The target is the RNA polymerase sigma-70 region 4 domain-containing protein of Anaerobacillus, possibly represented here by a single domain. The binding site comprises a helix near the N-terminus, the loop after it, a short stretch of another helix, and the C-terminal end. It mixes hydrophobic side chains with several glutamates.

Target sequence: MIKTSISSEDSILFLEMTGWLESPNYKQKLYRRLPYVKILKDFKSDERKKFISIYNDMKYLLLDKEIDILDRLYGVNNEKCSSLREIGEWLGVGPGRVRQIRNKAETKMCREIKRRIVKAEELE

Starting nanobody: EVQLLESGGGLVQPGGSLRLSCAASGRPLFRYRIGWFRQAPGKGREFVATIGFTGLNTYYGDSVKGRFTISRDNSKNTAYLQMNSLRAEDTAVYYCAARHLLDDVDDPSGGYDYWGQGTQVTVSS

Folding the sequences together gives this model.
């Protein structure tokens, strides 16, 4: 078993791919996570591999239900990334509720990643 | 602090191409959103293009969309602006600028705190 410390580069990629680094106010046809959806679905891309590695390291912050939803959304141990609608069907809820749970779970991970980046910057 | 140095400017004929480089030192480029701006004589500074931290998300000003391409190579600590189909109105000093990932700005064209000295691009026959 190899323990790998997570690089700040990979952490920044994770923040960018979840839309955490972009303004939520995209009225000018800028969508914060849309450019990265294709990359996450490309199971061969290095960006996806780094994203999933960070996700696996951050799972300890999450509830079991949140992990189940995110594993399906990100395609972990699966042949594809499931849609919000598909996951909602599995859970017996609407896709809006799945989106809310995804957002809360991603906030937990991204907040911790940002805290670590700030701490690392203070030590340099 | 990050330090930026532009290069690749020069004289080019209308319809020609140039590639500008922005070399970063002092800090790793991957921590910064990178923007290109330009200032023509007697005019204010104009937003040209910006690229996200990993190179995957780009935005362009309307006057250059379709003709210019911003890119970055974080392993070389360098960003680029490929300028094609150049026109006389593209004549300006071009500046590279950086915005730290921790700055909370809601406009991809704003919040740039670190600037290079600029490189001159002249489009003329």
């Amino acid at each position: 078993m190899i323990k790998t410390s997570i690089s700040s580069e990979d952490s920044i990629l994770f923040l960018e791919m979840t839309g955490w680094l972009e303004s939520p106010n995209y009225k000018q046809k800028l969508y914060r996570r849309l450019p990265y959806v294709k990359i996450l679905k490309d199971f061969k891309s290095d960006e996806r591999k780094k994203f999933i590695s960070i996700y696996n390291d951050m799972k300890y912050l999450l509830l079991d239900k949140e992990i189940d939803i995110l594993d399906r959304l990100y395609g972990v141990n699966n042949e594809k990334c499931s849609s919000l609608r598909e996951i909602g069907e599995w859970l017996g809820v609407g896709p809006g509720r799945v989106r809310q749970i995804r957002n809360k779970a991603e906030t937990k991970m991204c907040r911790e990643i940002k805290r670590r980046i700030v701490k690392a910057e203070e030590l340099e | 602090e990050v330090q930026l140095l532009e290069s690749g400017g020069g004289l080019v004929q209308p319809g020609g191409s140039l590639r500008l480089s922005c070399a970063a030192s002092g800090r790793p480029l991957f921590r910064y959103r990178i923007g290109w701006f330009r200032q023509a004589p007697g005019k204010g500074r104009e937003f040209v293009a910006t690229i996200g931290f990993t190179g995957l998300n780009t935005y362009y000003g309307d006057s250059v969309k379709g003709r210019f391409t911003i890119s970055r190579d974080n392993s070389k600590n360098t960003a680029y602006l490929q300028m094609n189909s150049l026109r006389a109105e593209d004549t300006a000093v071009y500046y590279c600028a950086a915005r730290h990932l921790l700055d909370d700005v809601d406009d991809p064209s704003g919040g740039y705190d670190y600037w290079g000295q600029g490189t001159q691009v002249t489009v003329s026959s």

Residues are numbered sequentially along each chain, without an antibody numbering scheme. Every structure, and every gain, loss or tie described below, is estimated by computation rather than measured. Each variant is built from and compared with the best design so far, the incumbent.

## Variant 1

The binder's Arg33 changes to Asn, Asn57 to Met and His100 to Asn. On the target, Arg33 forms a salt bridge with Glu22, Asn57 hydrogen-bonds to Glu22 and contacts Tyr36, and His100 hydrogen-bonds to Glu121.

Computed binding goes down, and the changes are discarded. The model cannot place this variant reliably. Lost glutamate partners are a plausible cause, but no single change can be blamed.

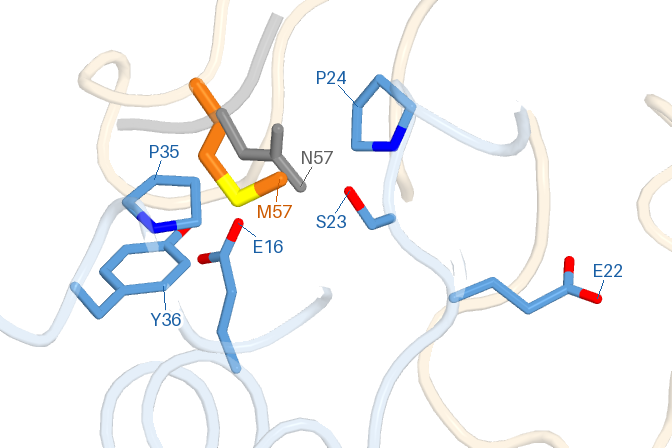
Asn57 to Met near target Glu22 and Tyr36, with the old side chain gray, the new one orange and target residues blue. Only one of the repeated predictions is pictured each time, with dashes for its possible hydrogen bonds; the discussion ignores those that don't recur across predictions.

## Variant 2

Asn57 changes to Thr, Leu102 to Phe and Asp106 to Tyr. Asn57 meets target Glu22 and Tyr36, while in CDR3 Leu102 rests against target Lys114 and Val118, and Asp106 against Ser23.

The variant outperforms in silico and becomes the incumbent. In a shifted pose, Thr57 contacts target Pro35 and hydrogen-bonds to Tyr36, Tyr106 meets Glu22, and Phe102 adds Leu15, Leu21 and Ile117 to its neighbours, though binder Thr54 and Leu101 lose some packing. Fuller hydrophobic burial and removal of a negative charge may both help.

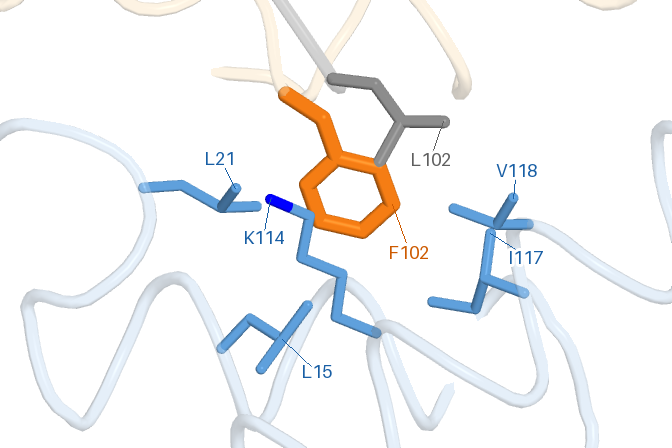
Leu102 to Phe among target Leu15, Leu21, Lys114, Ile117 and Val118.

## Variant 3

Tyr59 changes to Arg, Tyr106 to Phe and Pro108 to Tyr. Only Tyr106 has a steady target partner, Glu22.

Computed binding is essentially unchanged, so the incumbent stays. Arg59 finds no lasting partner, while Phe106 and Tyr108 merely graze target Pro24 and Ser23, respectively, suggesting peripheral positions.

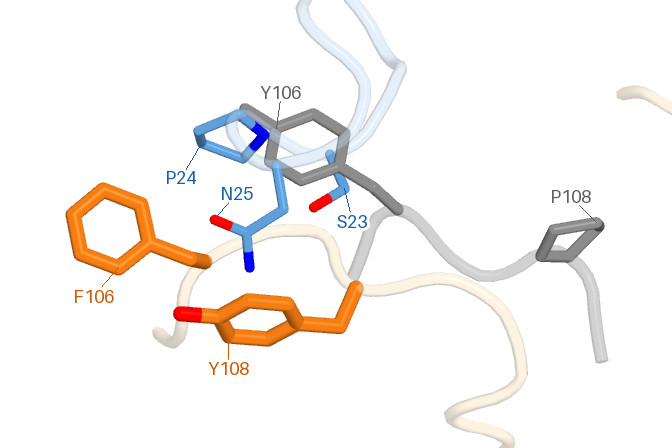
Tyr106 to Phe and Pro108 to Tyr near target Ser23, Pro24 and Asn25, with the old binder overlaid on the new pose.

## Variant 4

Phe53 changes to Asn, Leu56 to Phe and Phe102 to Val. In CDR2, Phe53 contacts target Ile12 and Leu21, with a backbone hydrogen bond to Glu16, and Leu56 contacts Leu13, Met17, Tyr36, Ile39 and Glu47. Phe102 covers the patch between target Leu15 and Val118.

The combination is predicted to diminish binding sharply and is dropped. No dependable pose emerges. Disrupted hydrophobic packing is likely, though the changes cannot be separated.

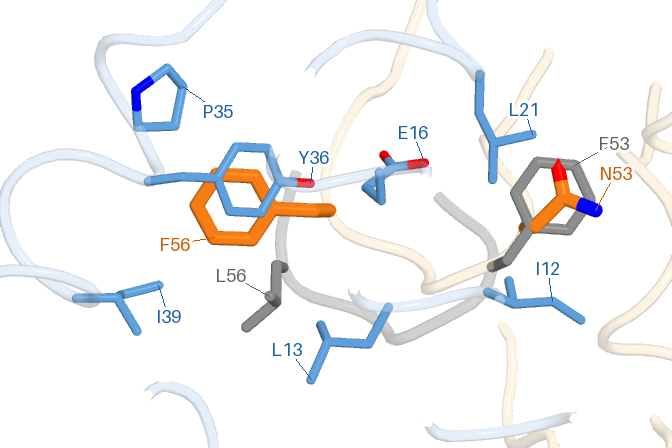
Leu56 to Phe and Phe53 to Asn near target Ile12, Glu16, Leu21 and Tyr36.

## Variant 5

Arg31 changes to Tyr in CDR1. The arginine forms salt bridges with target Glu121 and Glu124.

Computed binding goes up, and Tyr31 is kept. Its ring lies against both glutamates, and it hydrogen-bonds to Glu124. Elsewhere, binder Arg27 gains a salt bridge to target Glu121, His100 leans on that same residue, and framework Asn74 hydrogen-bonds to Glu9. Tyrosine probably adds packing surface while preserving polar reach.

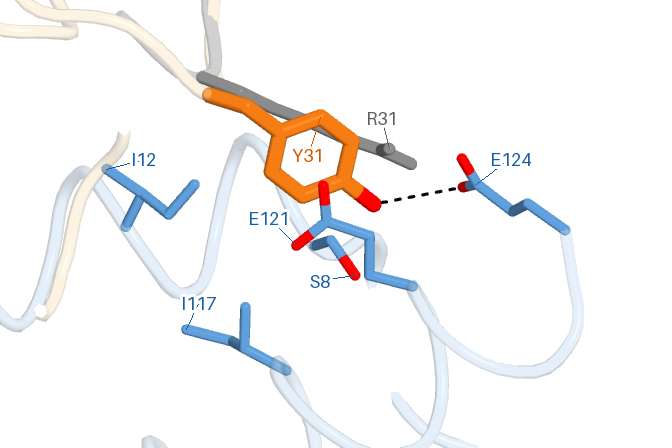
Arg31 to Tyr beside target Glu121 and Glu124.

## Variant 6

Tyr106 changes to His. In the current model, the tyrosine only brushes target Ser23.

The variant ties in silico and is not adopted. His106 has no persistent contact, and binder Leu56 loses target Leu13. The ring at 106 apparently contributes little here.

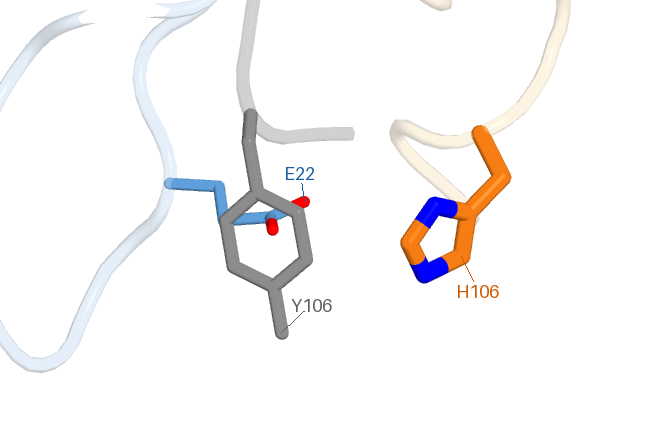
Tyr106 to His near target Glu22, with the old binder overlaid on the new pose.

## Variant 7

Phe30 changes to His. This CDR1 phenylalanine lies against target Ser8, Glu9 and Ile12.

By the model, the variant is about as likely to bind, and Phe30 remains. His30 retains only Glu9, but binder Tyr31 picks up target Ile117, which may compensate.

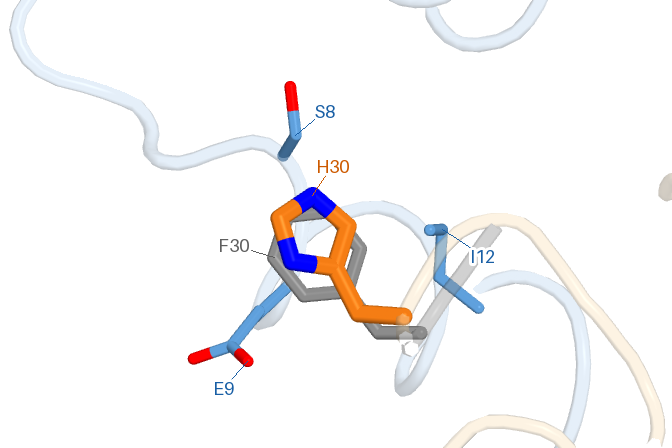
Phe30 to His beside target Ser8, Glu9 and Ile12.

## Variant 8

Phe53 changes to Pro. The phenylalanine contacts target Ile12 and Leu21 and makes a backbone hydrogen bond to Glu16.

The change is predicted to boost binding and is carried forward. Pro53 lacks that hydrogen bond but nestles against Ile12, Glu16 and Leu21. Binder Tyr31 gains target Ile117, and Leu56 gains Met17. The compact, rigid ring may hold CDR2 in a shape that seats more closely.

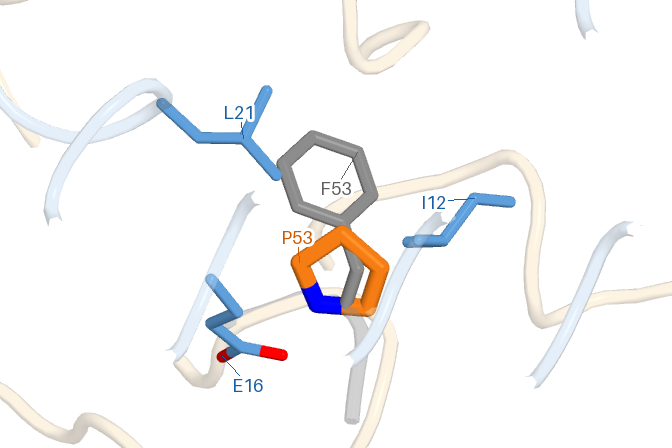
Phe53 to Pro among target Ile12, Glu16 and Leu21.

## Variant 9

Phe102 changes to Met. The ring spans target Leu15, Leu21, Lys114, Ile117 and Val118.

The variant underperforms in silico, so Phe102 stays. Met102 keeps only Lys114 and Ile117, while binder Thr57 trades packing with target Tyr36 for a backbone hydrogen bond to Glu16. A slim, flexible chain seems to cover this patch less well than a broad hydrophobic ring.

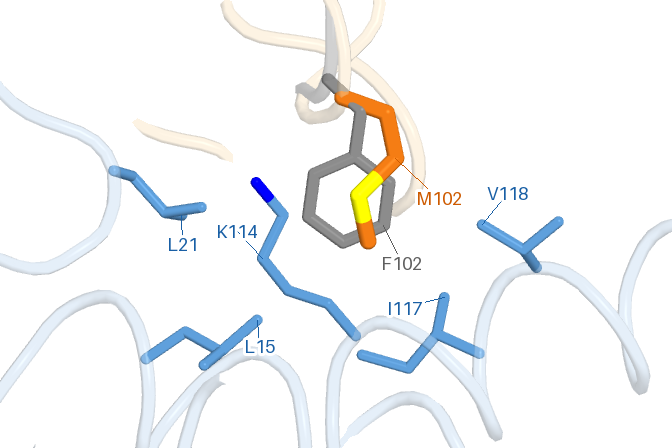
Phe102 to Met among target Leu15, Leu21, Lys114, Ile117 and Val118.

## Variant 10

Pro53 changes to Leu. The proline sits against target Ile12, Glu16 and Leu21.

Computed binding goes down steeply, and Pro53 is retained. Leu53 restores the backbone hydrogen bond to Glu16 but misses Leu21, and neighbouring Thr54 and Leu56 lose packing along the target helix. Since the larger phenylalanine was accommodated, shape probably matters more than size.

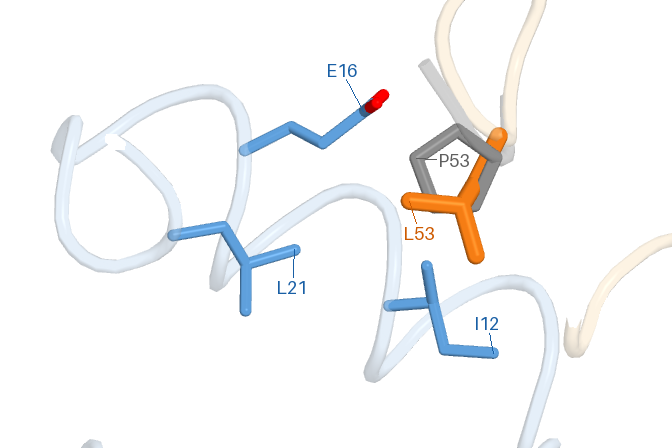
Pro53 to Leu among target Ile12, Glu16 and Leu21.

## Variant 11

Leu56 changes to Val. The leucine contacts target Leu13, Met17, Tyr36 and Glu16, with a backbone hydrogen bond to the last.

Predicted binding holds level, and the incumbent stands. Val56 keeps Glu16 and Met17, exchanging Leu13 and Tyr36 for Ile39. Binder Thr57 gains contacts with target Glu16, and Tyr59 with Tyr26. Small rearrangements apparently offset the shorter side chain.

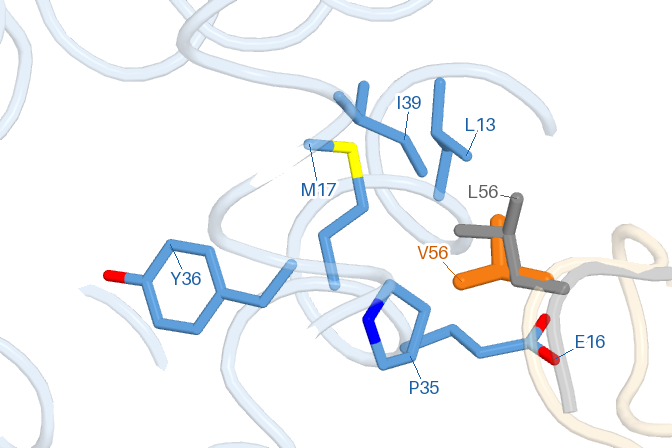
Leu56 to Val near target Leu13, Met17, Tyr36 and Ile39.

## Variant 12

Tyr32 changes to Leu. This CDR1 tyrosine makes only glancing contact with target Glu121.

The model registers no real difference, and Tyr32 stays. Leu32 has no stable target contact, consistent with a minor role. Among other shifts, binder Arg33 loses its salt bridge to target Glu22, suggesting that this pairing may be dispensable.

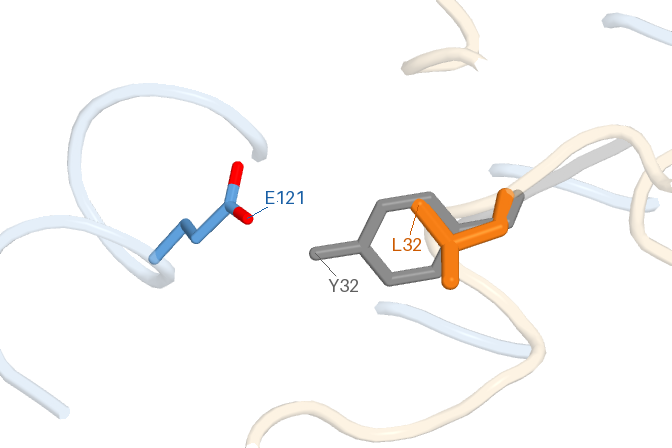
Tyr32 to Leu near target Glu121.

## Variant 13

Tyr59 changes to Met, Phe102 to His and Tyr106 to Val. Tyr59 now hydrogen-bonds to target Glu22, Phe102 occupies its hydrophobic patch, and Tyr106 lies along Glu22, Ser23 and Pro24.

This variant is far less likely to bind, by the model, and is set aside. Met59 loses contact, Val106 skims Ser23, and His102 keeps only Lys114 and Val118, although binder Arg99 gains a salt bridge to Glu22. A polar ring on the hydrophobic patch is a plausible cause, but it is not tested alone.

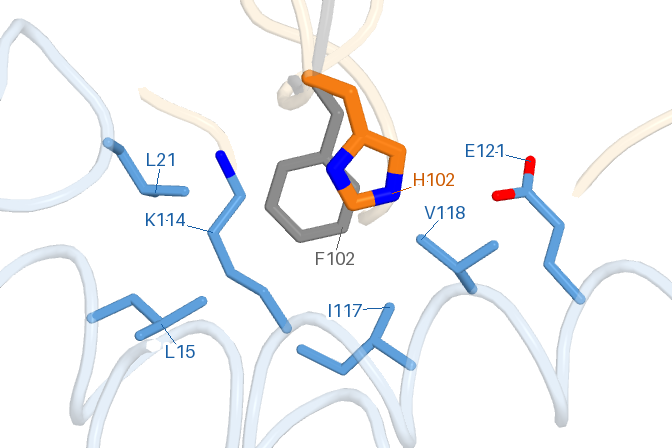
Phe102 to His among target Leu15, Leu21, Lys114, Ile117 and Val118.

## Variant 14

Arg27 changes to Asp. This CDR1 arginine rests against target Glu121 and forms a salt bridge with it.

The change is predicted to diminish binding greatly, so Arg27 remains. Asp27 places negative charge near Glu121 and Glu124, probably turning attraction into repulsion. Binder Asn74 and Tyr106 also lose their contacts with target Glu9 and Ser23, respectively.

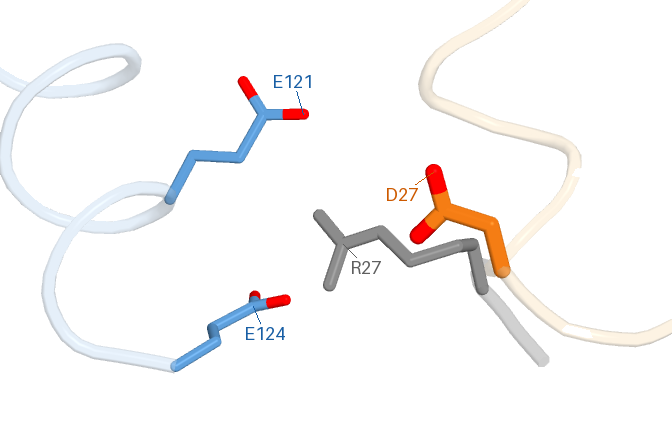
Arg27 to Asp beside target Glu121 and Glu124.

## Variant 15

Tyr31 changes to His. The tyrosine contacts target Ile12, Ile117, Glu121 and Glu124, hydrogen-bonding to the last.

The variant underperforms badly in silico, and Tyr31 is kept. His31 contacts and hydrogen-bonds to Glu121 alone, while binder His100 loses its packing there. Histidine appears too short to reach Glu124, as arginine and tyrosine both do, and it also misses the isoleucines.

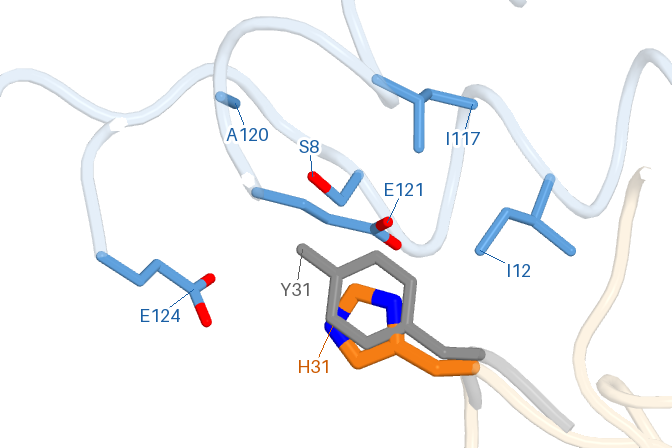
Tyr31 to His near target Ile12, Ile117, Glu121 and Glu124.

## The resulting design

The best design overall is variant 8, which carries Arg31 to Tyr, Phe53 to Pro, Asn57 to Thr, Leu102 to Phe and Asp106 to Tyr. It far outperforms the starting nanobody in silico, although its interface is modelled with only moderate confidence.

Final sequence: EVQLLESGGGLVQPGGSLRLSCAASGRPLFYYRIGWFRQAPGKGREFVATIGPTGLTTYYGDSVKGRFTISRDNSKNTAYLQMNSLRAEDTAVYYCAARHLFDDVYDPSGGYDYWGQGTQVTVSS

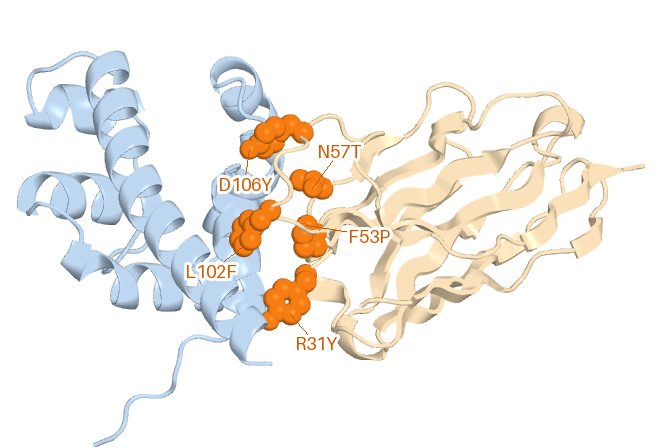
The whole final complex, with the target pale blue, the binder pale orange and side chains differing from the start as orange spheres.

The predictions favor a binder that covers the target's hydrophobic surface while pairing with the surrounding glutamates. They favor phenylalanine at binder position 102, over target Leu15, Leu21, Ile117 and Val118; proline at 53, against Ile12 and Leu21; tyrosine at 31, linking Ile12 and Ile117 to Glu124; and a positive charge at 27, facing Glu121. In the final model, binder Thr54, Thr57 and His100 add hydrogen bonds to target glutamates, though none is tested alone.

Position 56 accepts leucine or valine, and positions 30, 32 and 106 tolerate their single changes. The predictions argue against negative charge at 27, histidine at 31, leucine at 53, and giving up the broad hydrophobic ring at 102.